# Mutations in a minibinder against HPr

The target was a protein of the phosphotransferase system HPr family, from Alphaproteobacteria.

Target sequence: MSRGDAGQCDAAQSDAAESGAARSDAARSDAARSDAAAVLRRDLRIVNRKGLHARASARFVETVERFEAVATVSKDGMRVDGRSIMGLLMLAASHGSVIEVETRGPEAPALLKALAELVGDMFGEGG

Starting binder sequence: SSEDVKELEELFKIYFFNEEKFDDYPIEELEEHRKRLLKLRERFKKESPPYHKIAEELLDFIEDALRRRRQ

All structures and changes in binding described here were computed predictions, not laboratory measurements.

1. The first candidate carried P50I, in binder helix 3, where Pro50 rested against the target's Met90. With this mutation, predicted binding appeared diminished. The binder could not be placed reliably, so no new contacts explained the loss, and the starting design was kept.

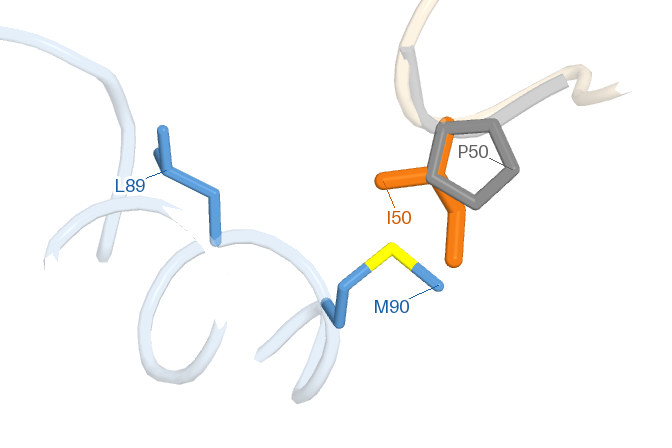
P50I overlaid on the earlier pose, with the old side chain gray, the new one orange, and target Leu89 and Met90 blue. These views use one predicted model apiece and draw its polar contacts as dashes; the text follows the consensus of the predictions, so the two can differ.

2. F16Y/F17R changed two rings in helix 1: Phe16 touched target Ala54 and Arg55, and Phe17 touched target Ala58, Val61 and Ile85. Per the model, the pair probably impaired recognition. No dependable complex emerged. Arginine plausibly suited that nonpolar patch poorly, though neither mutation was tested alone.

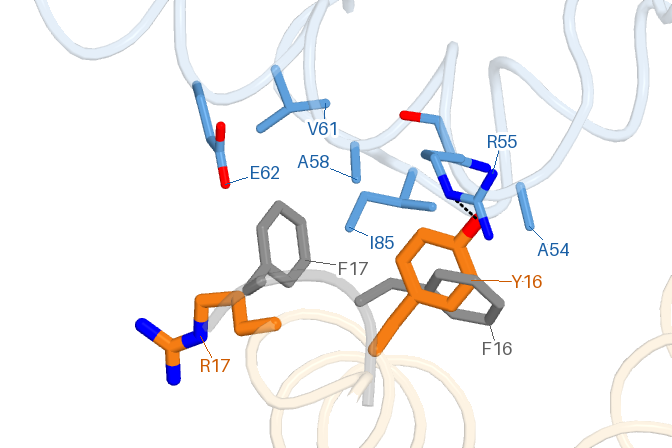
F16Y/F17R with target Ala54, Arg55, Ala58, Val61 and Ile85.

3. E19Q/I54L altered the loop residue Glu19, salt-bridged to target Arg55 and Arg59, and Ile54 in helix 3, which met target Met86 and Leu89. The variant was predicted to bind less strongly than the starting design. Its placement was uncertain; either the lost charge or leucine's different branching could have been responsible.

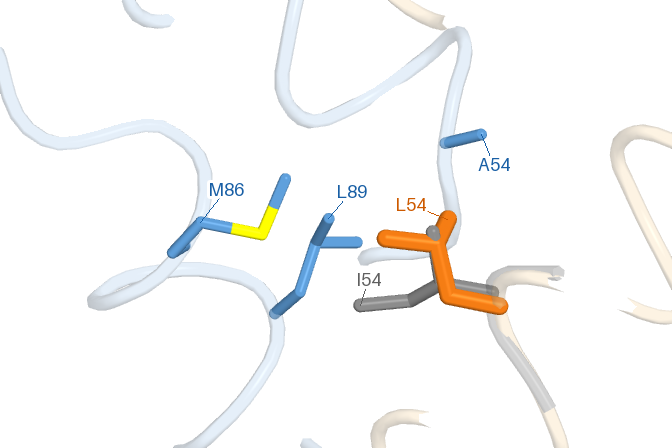
I54L overlaid on the earlier pose, with target Ala54, Met86 and Leu89.

4. F16V/I54F removed the ring beside target Ala54 and Arg55 and added one where isoleucine had met target Met86 and Leu89. Predicted affinity decreased, and the binding orientation was unresolved. Valine may have covered too little surface, or phenylalanine may have crowded the interface.

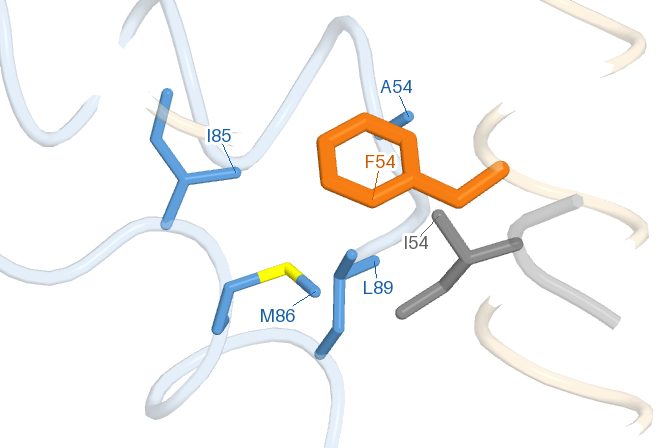
I54F with target Ala54, Ile85, Met86 and Leu89.

5. F16H/I54F changed the same positions, this time putting histidine in place of the ring against target Ala54 and Arg55. In the presence of this pair, modelled binding appeared weaker, with no trustworthy arrangement of the chains. Bulk at binder position 54 was again a suspect, but both candidates had also lost Phe16.

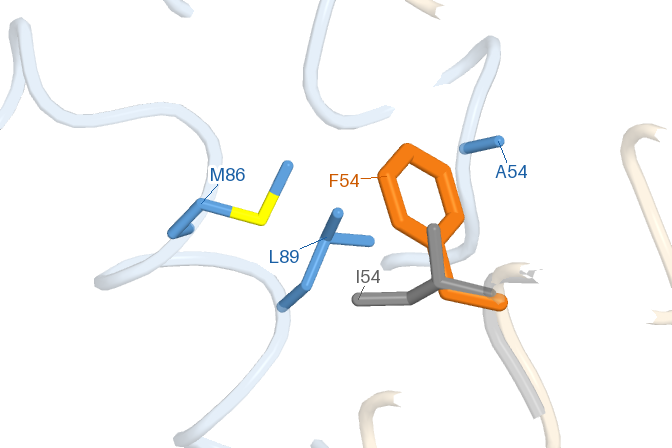
I54F superposed on the earlier pose, beside target Ala54, Met86 and Leu89.

6. L8E/E9R replaced two helix 1 residues that both leaned on target Met86. The model suggested that recognition was probably impaired, and it offered no reliable contacts. A carboxylate would be a poor substitute for leucine against methionine, although the neighbouring charge reversal could also have mattered.

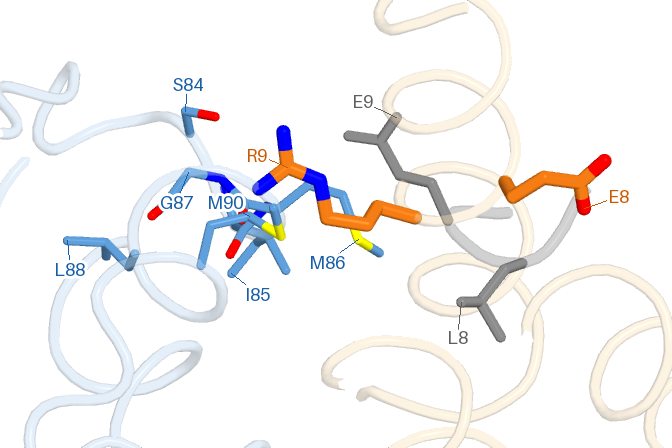
L8E/E9R overlaid on the earlier pose, with target residues including Ile85, Met86 and Met90.

7. E9R/F12I changed Glu9, beside target Met86, and Phe12, whose ring reached from helix 1 to target Ala54, Ile85, Met86 and Leu89. This candidate was expected to bind less strongly than the starting design. Without a credible docked structure, the loss could not be assigned to either mutation.

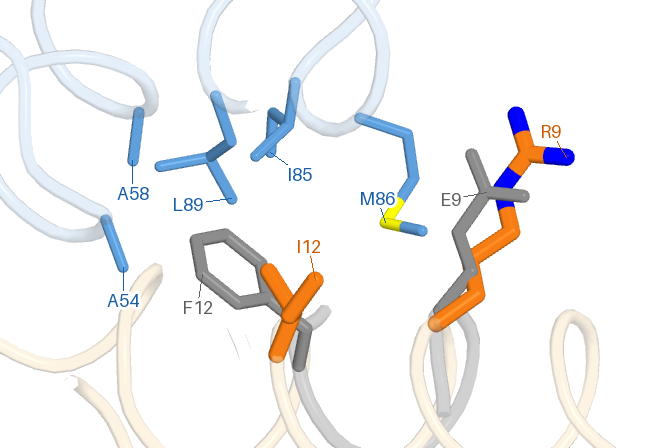
E9R/F12I with target Ala54, Ala58, Ile85, Met86 and Leu89.

8. F12Y/F17R made polar substitutions at two phenylalanines that shared target Ile85 and covered the nonpolar residues around it. Computed affinity fell, and the binder's position was ill defined. Burying a hydroxyl or a charge on that surface was probably costly.

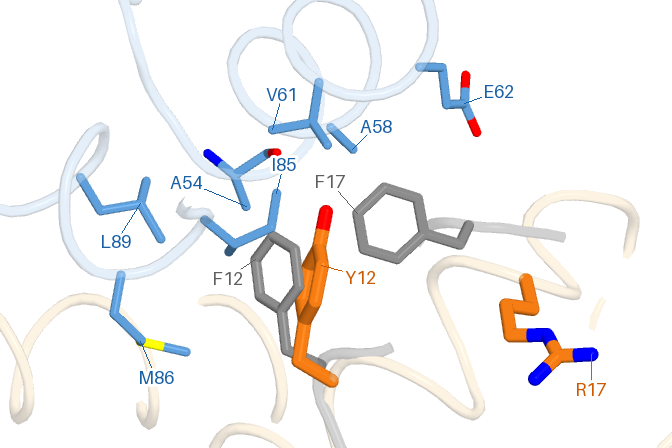
F12Y/F17R overlaid on the earlier pose, with target Ala58, Val61, Ile85, Met86 and Leu89.

9. E9S/F17M shortened the side chain next to target Met86 and replaced the ring over target Ala58, Val61 and Ile85. With these mutations, predicted binding appeared reduced, and no convincing interface formed. Methionine is still hydrophobic, so the ring's shape may have mattered, unless losing Glu9 was the cause.

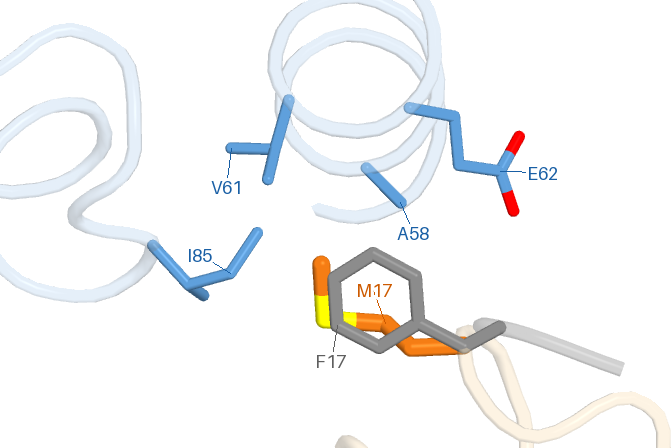
F17M superposed on the earlier pose, with target Ala58, Val61, Glu62 and Ile85.

10. E9R/F12Y reversed one charge and added a hydroxyl, at two binder positions touching target Met86. Per the model, recognition probably suffered. The complex was too uncertain to interpret. Every candidate containing E9R had fared worse, suggesting that arginine was unwelcome there, though it always came with another mutation.

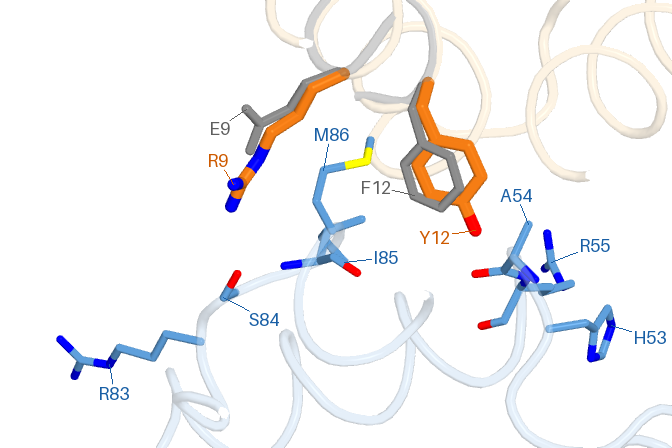
E9R/F12Y overlaid on the earlier pose, with target residues including Ala54, Arg83, Ile85 and Met86.

11. E19R reversed the charge of the loop glutamate that paired with target Arg55 and Arg59. The variant was predicted to bind more weakly than the starting design, still the best design so far. No clear binding mode remained. Most likely, two salt bridges had given way to repulsion among arginines.

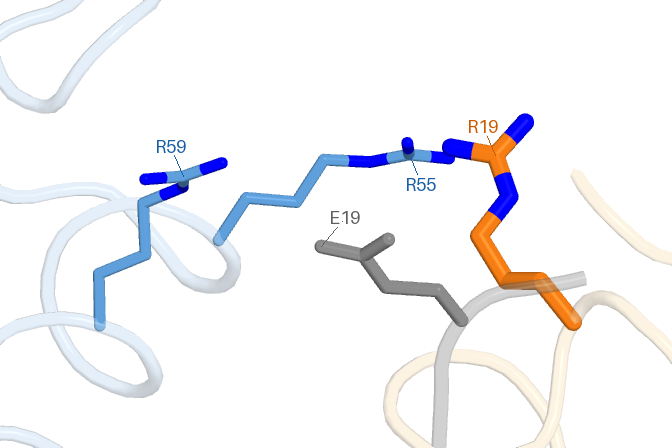
E19R with target Arg55 and Arg59.

12. F12I/P49K replaced the ring spanning target Ala54, Ile85, Met86 and Leu89, together with a helix 3 proline that had no persistent target contact. Predicted affinity increased greatly, and this became the best design so far. Ile12 touched only target Ile85, and Lys49 made no lasting contact. Elsewhere, binder Val5 gained contact with target Met86, while binder Glu57 lay against target His53 and hydrogen-bonded to it. The smaller side chain may have let the helices settle differently, or removing proline may have relaxed helix 3; the two effects were not separated.

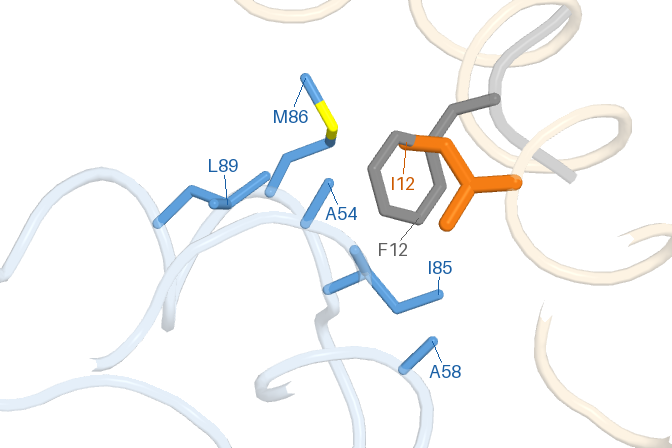
F12I with target Ala54, Ala58, Ile85, Met86 and Leu89.

13. F17D/E57M was added to the F12I/P49K design. There, Phe17 touched target Ala58, Val61, Glu62 and Ile85, and Glu57 in helix 3 hydrogen-bonded to the target's His53 and Ala54 backbone. In the presence of the pair, modelled binding appeared sharply diminished, and the binder had no reliable placement. Aspartate probably suited a nonpolar patch bordered by glutamate badly, and methionine could not have kept those hydrogen bonds; either might explain the loss.

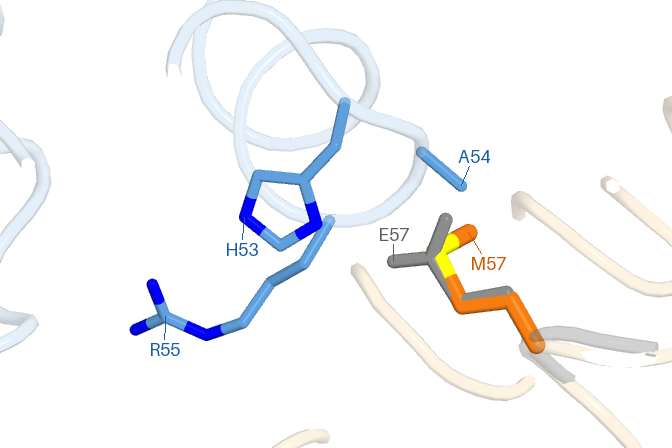
E57M overlaid on the earlier pose, with target His53, Ala54 and Arg55.

14. P50I was tried again, now in the F12I/P49K design, where Pro50 had no consistent target contact. According to the model, it probably impaired recognition severely. The docking was uncertain, and contacts did not explain the result. Losses in both backgrounds suggested that proline helped shape this part of helix 3.

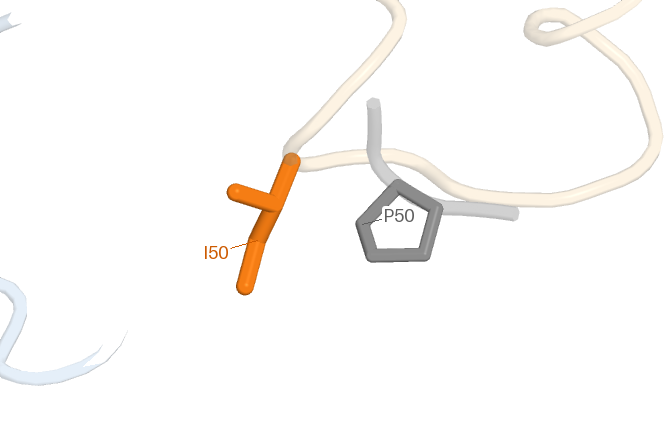
P50I, with no target residue close enough to be drawn.

15. D64E lengthened an acidic helix 3 residue that did not steadily engage the target. The variant was predicted to bind about as strongly as the best design so far and was not carried forward. Glu64 also made no regular contact, which probably explained why this conservative change mattered little.

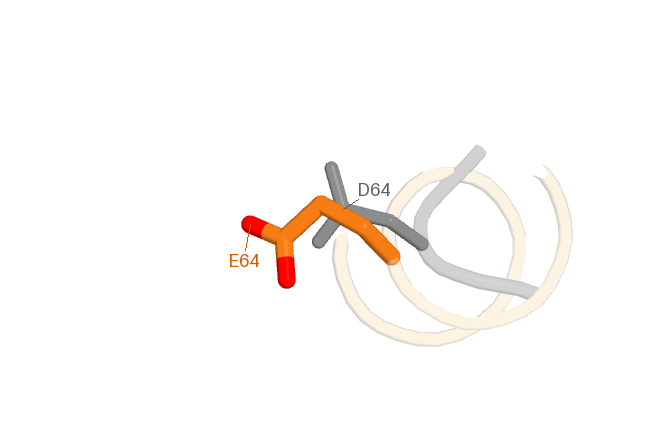
D64E, with no target residue near enough to show.

16. I54A trimmed the binder isoleucine that, in the F12I/P49K design, touched target Leu89. Computed affinity rose greatly over the best design so far, and the mutation was kept. The new alanine still met Leu89. Binder Ile12 gained contact with target Ala54, binder Pro50 reached target Leu89, and binder Tyr51 hydrogen-bonded to the backbone of target Met86, while binder Glu9 lost contact with target Ile85. Removing bulk probably let helix 3 sit closer.

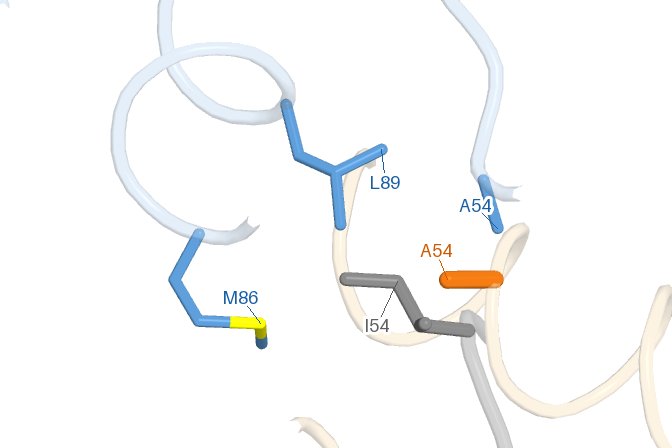
Binder mutation I54A with target Ala54, Met86 and Leu89.

The best design overall was F12I/P49K/I54A, with a confidently modelled interface and far better predicted binding than the start.

Final binder sequence: SSEDVKELEELIKIYFFNEEKFDDYPIEELEEHRKRLLKLRERFKKESKPYHKAAEELLDFIEDALRRRRQ

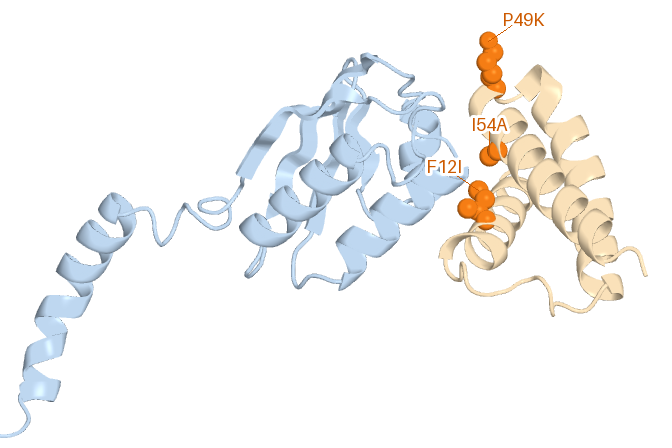
The final complex, with the target pale blue, the binder pale orange and the side chains of F12I/P49K/I54A as orange spheres.

The predictions favored a binder that covered the target's Ile85, Met86, Leu89 and Met90 with mostly nonpolar side chains. Binder Val5, Leu8, Glu9, Ile12 and Lys13 did this from helix 1, and Pro50, Tyr51 and Ala54 from helix 3. Alanine was preferred over isoleucine at binder position 54, whereas Ile12 gained only in combination with Lys49. The binder's Phe16 and Phe17 extended the contact along the target helix running from Ala54 through Glu62.

The favored design also kept two acidic anchors: Glu19 for target Arg55 and Arg59, and Glu57 for target His53 and the adjoining backbone. Single mutations argued against a positive charge at binder position 19 and against exchanging Pro50 for isoleucine. Paired mutations argued, less directly, against replacing Phe16, Phe17 or Glu57, and against a charge at position 8, arginine at 9, tyrosine at 12 or a bulky ring at 54.